# An antibody Fv against a SPOR domain-containing protein

The target, a SPOR domain-containing protein from Alphaproteobacteria: MTERRTERPLVIESIETPDGDRCVDIFRRADNTYGFEVYRRDLEDPSGWFPIGRHRFTNYESEDEARAAARQKIGWLP

The starting antibody Fv, with heavy (HC) and light (LC) variable domains: VH: EVQLVQSGAEVKKPGSSVKVSCKASGYSITRSLMHWVRQAPGQSLEWIGYIDPKDSETDYNQKFKNRATLTVDNPTNTAYMELSSLRSEDTAFYYCVNGLSVPRYWGQGTLVTVSS VL: DIQLTQSPSTLSASVGDRVTITCRASESLIEDGKNYLTWFQQKPGKAPKLLMYAADKLGSGVPSRFSGSGSGTEFTLTISSLQPDDFATYYCQQGYDARWSFGQGTKVEVK

All structures and outcomes here are computed predictions, and none comes from an assay. Numbering runs sequentially along each chain, without an antibody scheme. Binder residues carry HC or LC, and all others belong to the target.

The site combines strand residues R22 and R40 with several loops. In the starting model, the HC forms salt bridges with both arginines and with acidic D19, D21, D42, E44 and D45. Both chains touch the hydrophobic F50 and I52, and the LC reaches R54, R56 and F57. Each trial is compared with the working design, the best one so far.

## The LC loops and the I52 patch

Trial 1 pairs LC D32→W with LC D97→E, which are predicted to make the Fv bind better. In CDR-L1, LC D32 has no steady contact, whereas the tryptophan lies against T6, R8 and P9 and hydrogen-bonds to the backbone of R5 and E7. In CDR-L3, the longer LC E97 trades a salt bridge with R54 for one with R56 and bonds to the R54 backbone, though it nears the like-charged E37. Either change could supply the gain, and both enter the working design.

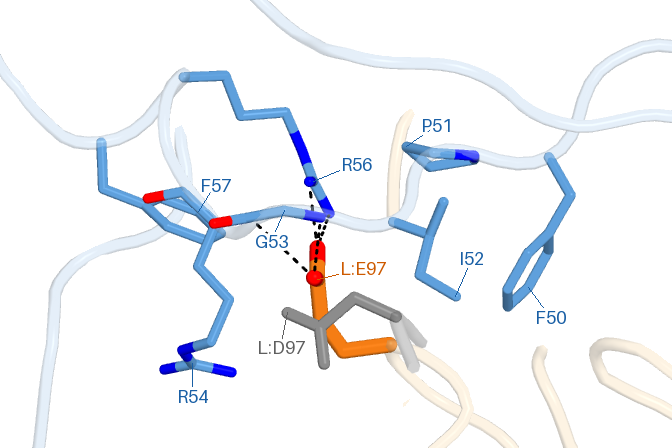
LC D97→E beside target I52, R54, R56 and F57, with the old side chain gray, the new one orange and target residues blue. Throughout, dashed lines are the polar contacts of just the one model drawn; only those that persist from model to model count as bonds in the text.

In trial 2, introducing HC L33→E is expected to lower binding sharply. The CDR-H1 leucine rests on I52, and with glutamate the complex can no longer be modelled with confidence. Burying a charge against a hydrophobic side chain is a likely cause. The leucine stays.

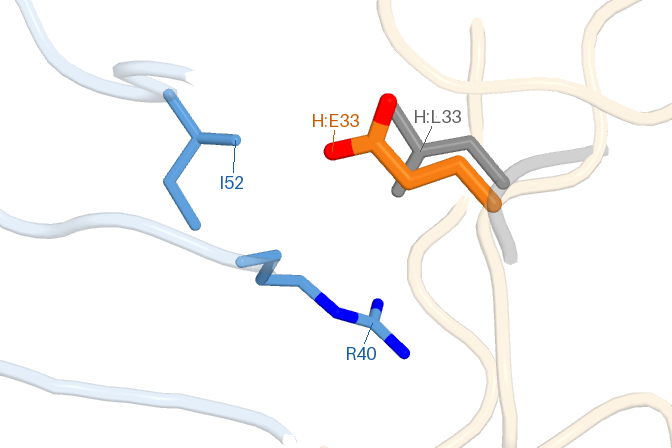
HC L33→E with target R40 and I52.

Trial 3 combines HC Y50→L and LC I30→V, which seem to hurt predicted binding. HC Y50, in CDR-H2, packs against I52. Leucine makes no steady contact there, and HC L33 loses its hold on I52 too. LC position 30, in CDR-L1, only grazes R4 with either residue. The thinner packing on I52 is a plausible cause, but the pair is not separated, and neither is kept.

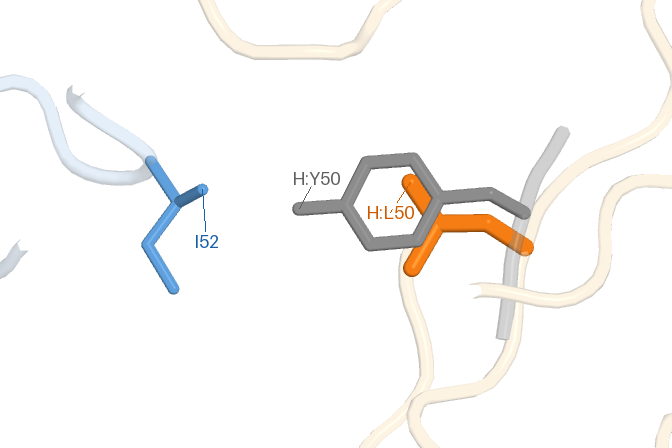
HC Y50→L with target I52.

Trial 4 makes HC Y50→W and LC S28→I, and together they strengthen modelled binding. Tryptophan keeps an aromatic surface on I52. In CDR-L1, isoleucine retains the serine's backbone hydrogen bond to R4 and adds packing against M1, E3 and R4. LC K34 also gains bonds to the backbone of S47 and W49. The credit cannot be divided here, and both substitutions carry forward.

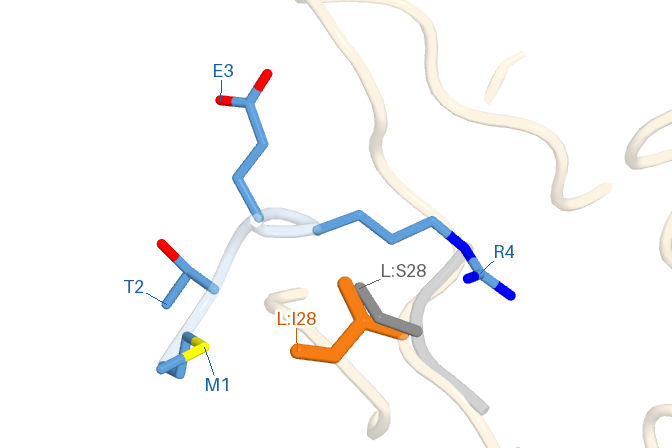
LC S28→I beside target M1, T2, E3 and R4, with the old binder laid onto the new pose.

## The R22 edge, I52 and the N-terminal tail

My read on trial 5, HC D55→V with LC E31→N, is a large loss in predicted affinity. HC D55, in CDR-H2, forms a salt bridge with R22 that valine cannot make. LC E31, in CDR-L1, pairs with R56, bonds to T6 and packs on R4 and T6, while asparagine merely brushes R5. HC D52 picks up R22, but removing acids from both sides of the interface apparently costs more. Both substitutions are dropped.

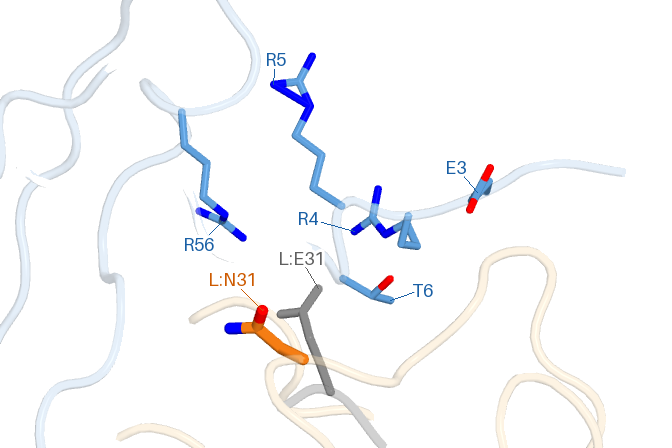
LC E31→N with target R4, R5, T6 and R56.

Trial 6, HC L33→F with LC R99→H, is predicted to make the Fv bind about as well as before. Phenylalanine packs on R40 and I52, where the leucine now only skims I52. In CDR-L3, histidine replaces a like-charge approach to R54 with a hydrogen bond. These contacts look favorable yet bring no net gain, so the working design is unchanged.

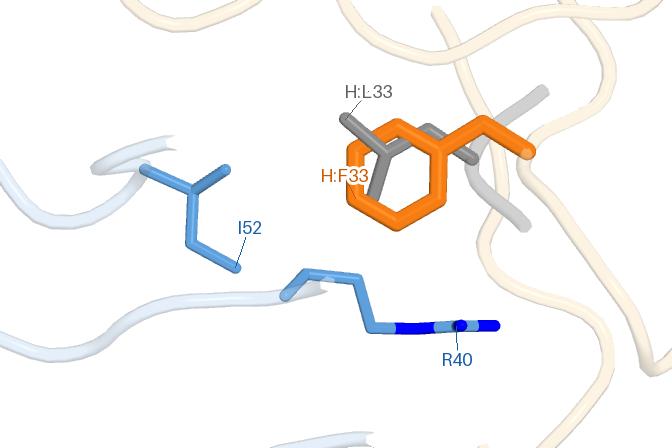
HC L33→F with target R40 and I52.

Introducing HC M34→I and LC I28→S in trial 7 lowers computed binding. HC position 34, in CDR-H1, has no steady target contact with either residue. The return to serine gives up the packing on M1, E3 and R4 and the backbone bond to R4. That suggests LC I28 helps hold the target's tail, although an indirect effect of HC I34 remains possible. Neither is adopted.

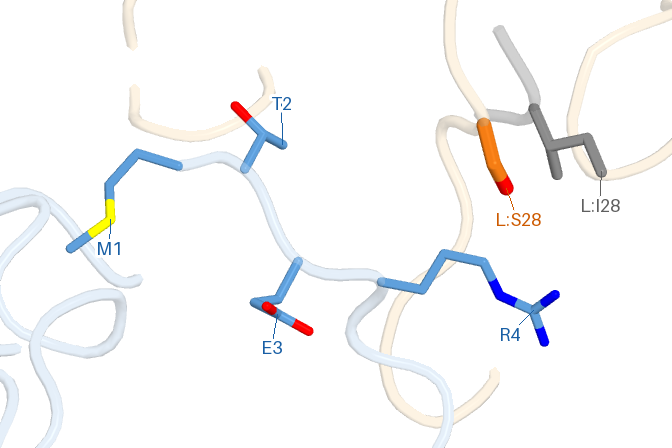
LC I28→S with target M1, T2, E3 and R4.

In trial 8, HC W50→M seems to hurt binding in the model. Methionine loses the contact with I52, as leucine did. Tyrosine and tryptophan both reach that residue, so a broad, rigid ring appears to matter beyond hydrophobicity alone. The tryptophan stays.

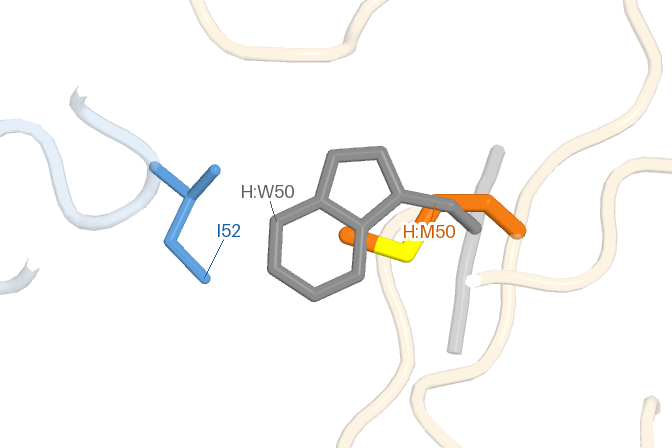
HC W50→M with target I52.

Trial 9, HC K54→G, weakens predicted binding. This CDR-H2 lysine forms salt bridges with D19 and D21 and lies along R22, despite their shared charge. Glycine leaves only a faint touch on R22. The acidic pair probably outweighs the nearby repulsion, and the lysine is retained.

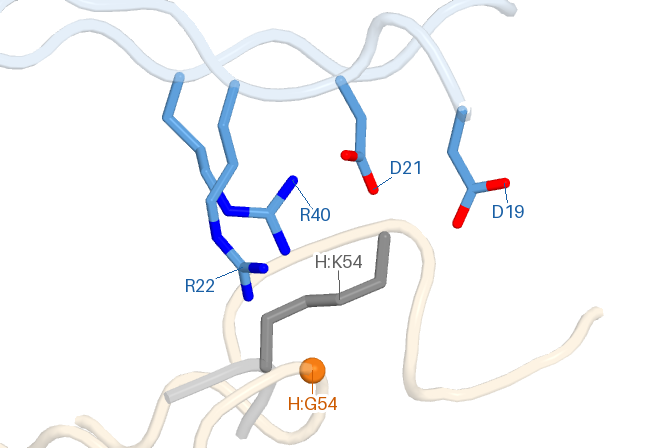
HC K54→G with target D19, D21, R22 and R40.

## Around F50, R40 and the flanking loops

For trial 10, LC Y36→R, the prediction is a large loss in affinity. The CDR-L1 tyrosine packs against F50, and with arginine no reliable binding arrangement emerges. A flexible, charged side chain is presumably a poor replacement for this ring-to-ring contact. The tyrosine remains.

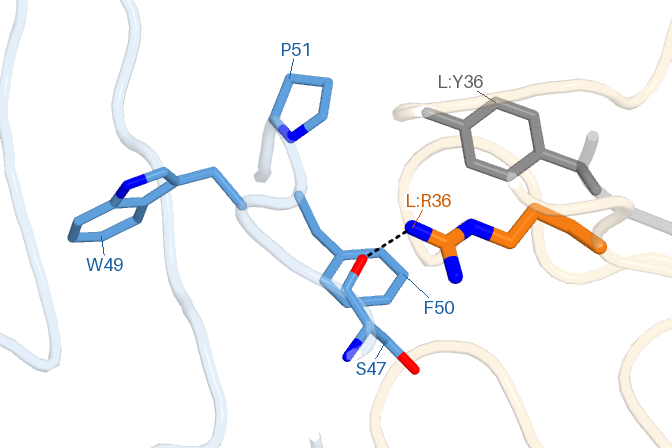
LC Y36→R with target S47, W49, F50 and P51.

Trial 11, LC Y96→Q, is expected to make the Fv bind worse. The CDR-L3 tyrosine packs on R4 and hydrogen-bonds to R56, linking the tail to the rest of the site. Glutamine bonds to R4 but keeps neither original interaction. The ring and its hydroxyl seem to serve both arginines better, so the substitution is dropped.

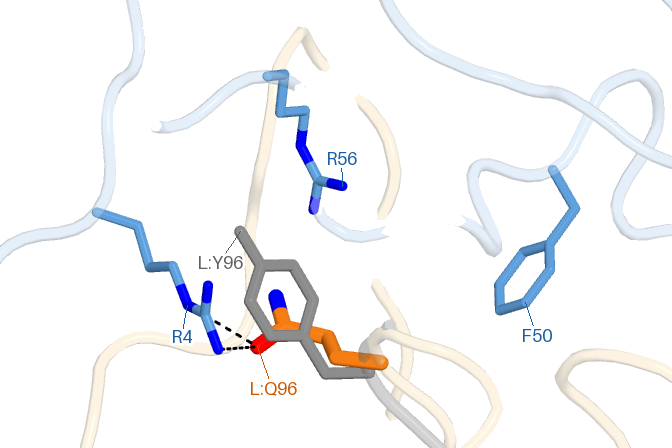
LC Y96→Q with target R4, F50 and R56.

Introducing HC D52→Q in trial 12 lowers modelled binding. The CDR-H2 aspartate forms a salt bridge with R40. Glutamine still touches and hydrogen-bonds to that arginine, but without a charge, and HC T30 loses its backbone bond to it. A neutral partner appears to be insufficient, and the aspartate stays.

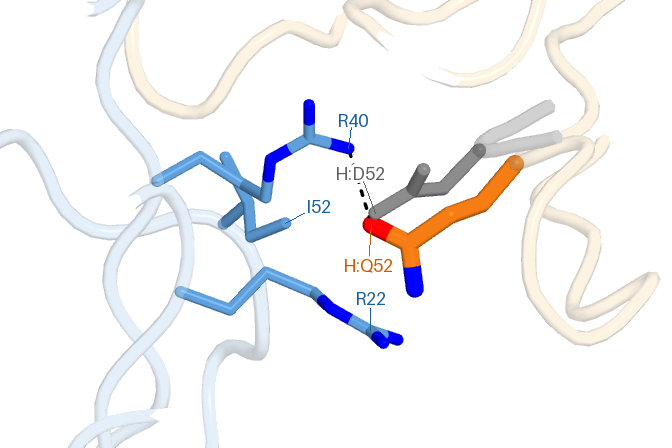
HC D52→Q with target R22, R40 and I52.

In trial 13, LC I30→T seems to hurt computed binding. Both residues pack on E3 and share a backbone-to-backbone hydrogen bond with R4, so the contacts do not explain the loss. Isoleucine's greater hydrophobic bulk may support the loop, which would also fit the earlier valine result. It is kept.

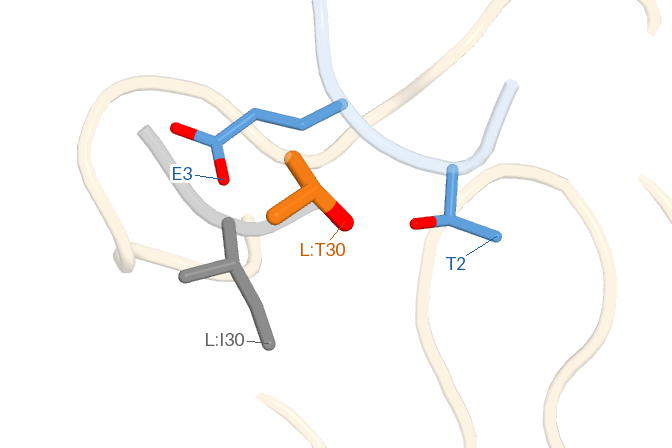
LC I30→T with target T2 and E3.

Trial 14, HC R104→I, weakens binding in the prediction. The CDR-H3 arginine forms a salt bridge with D45, whereas isoleucine only grazes E44, D45 and P46. This acidic loop probably favors a long, positive partner, and the arginine remains.

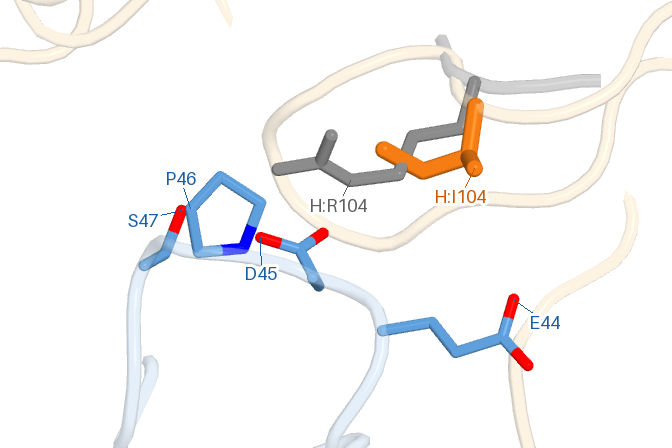
HC R104→I with target E44, D45, P46 and S47.

I read trial 15, HC D52→V with LC G33→Y, as a loss in predicted affinity. Valine touches R40 without a salt bridge, and HC T30 and HC R31 lose their backbone bonds to it, although HC E57 now pairs with that arginine. In CDR-L1, tyrosine packs on R8 but gives up the glycine's backbone bond to E3. The result agrees with the glutamine trial at HC position 52, but either change could contribute. Neither is kept.

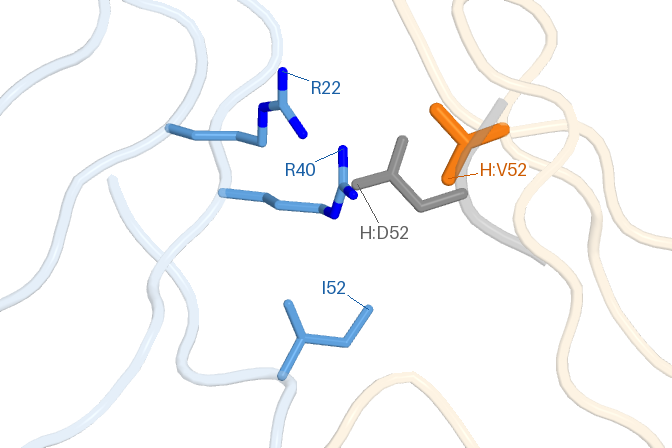
HC D52→V with target R22, R40 and I52.

## CDR-H3 and the rim of CDR-H2

Trial 16, HC L100→W, is predicted to make no real difference to binding. The CDR-H3 leucine sits against R40, R41 and F50, and tryptophan exchanges R41 for I52. Meanwhile, the salt bridges from HC K54 to D19 and from HC D55 to R22 disappear. The larger ring fits, but those losses may offset any benefit. The working design keeps leucine.

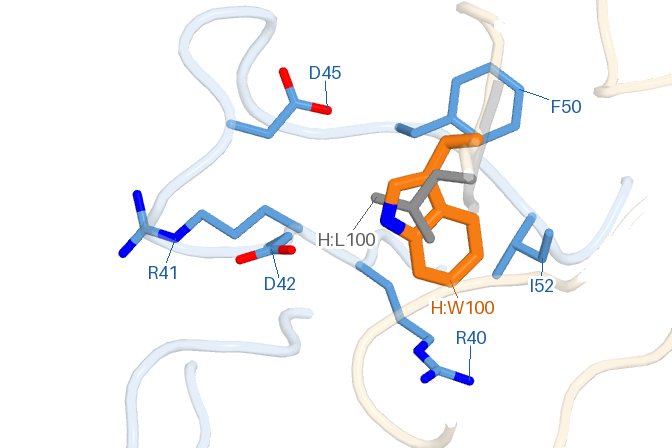
HC L100→W with target R40, R41, F50 and I52.

Introducing HC L100→K and LC Y36→R in trial 17 sharply lowers expected binding. Both original residues pack on F50, and with charges in their place the model finds no dependable complex. LC Y36→R does this on its own, so the trial cannot show what the lysine costs. Both are discarded.

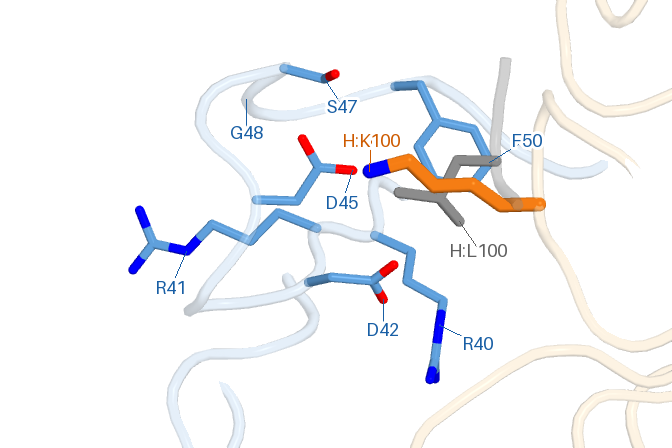
HC L100→K with target R40, R41, D42, D45 and F50.

In trial 18, HC E57→Y seems to help predicted binding. The CDR-H2 glutamate scarcely reaches K73, a helix residue. Tyrosine packs against K73 and I74 and hydrogen-bonds to the backbone of K73 and G75. A ring with a polar tip appears to use this surface better than a loosely placed opposite charge. The substitution joins the working design.

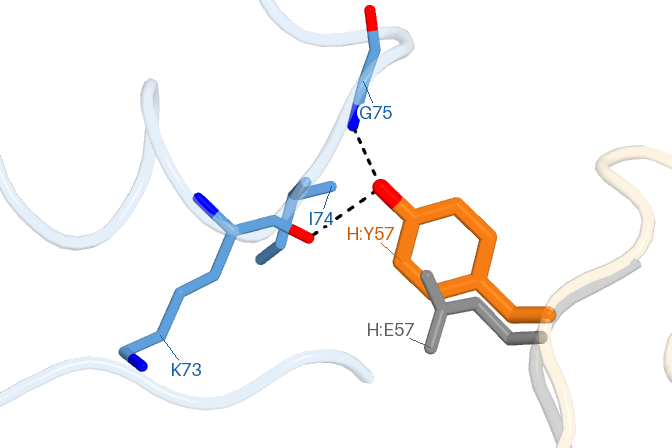
HC E57→Y with target K73, I74 and G75.

## The resulting interface

The best design overall: VH: EVQLVQSGAEVKKPGSSVKVSCKASGYSITRSLMHWVRQAPGQSLEWIGWIDPKDSYTDYNQKFKNRATLTVDNPTNTAYMELSSLRSEDTAFYYCVNGLSVPRYWGQGTLVTVSS VL: DIQLTQSPSTLSASVGDRVTITCRASEILIEWGKNYLTWFQQKPGKAPKLLMYAADKLGSGVPSRFSGSGSGTEFTLTISSLQPDDFATYYCQQGYEARWSFGQGTKVEVK

It carries HC Y50→W, HC E57→Y, LC S28→I, LC D32→W and LC D97→E. It is predicted to bind far better than the starting Fv, and its interface is modelled with confidence.

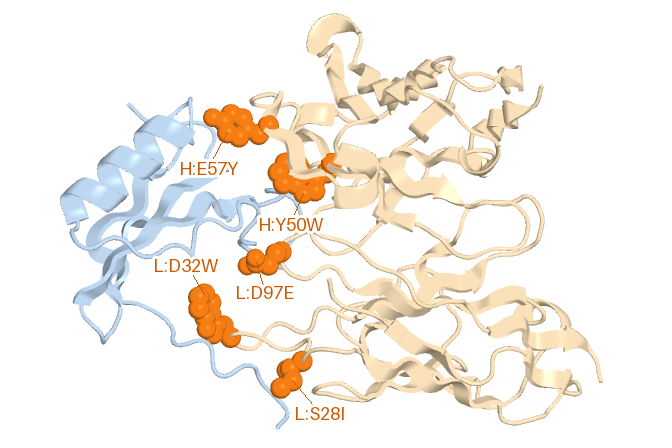
The whole final complex, with the target pale blue, the binder pale orange and side chains that differ from the start shown as orange spheres.

## What this target wants from a binder

The predictions favor hydrophobic cover over F50 and I52: tyrosine at LC 36, an aromatic ring at HC 50, and leucine at HC 33 and HC 100. Larger rings at the latter two positions appear tolerated without a gain. Avoid glutamate at HC 33, arginine at LC 36, and methionine or, probably, leucine at HC 50.

Around this patch, they favor matched charges. HC D52 pairs with R40, HC K54 with D19 and D21, and HC R104 with D45, and neutralizing any one lowers predicted binding. HC D55 against R22 and LC E31 against R56 also look worth preserving, though they are tested only together.

At the edges, the predictions favor large side chains that combine packing with hydrogen bonds: HC Y57 against K73 to G75, and LC Y96 between R4 and R56. Along the N-terminal tail they favor LC I30, along with LC I28 and LC W32, whose support, like that for LC E97, comes only from paired substitutions. Avoid replacing these edge residues with smaller, polar ones.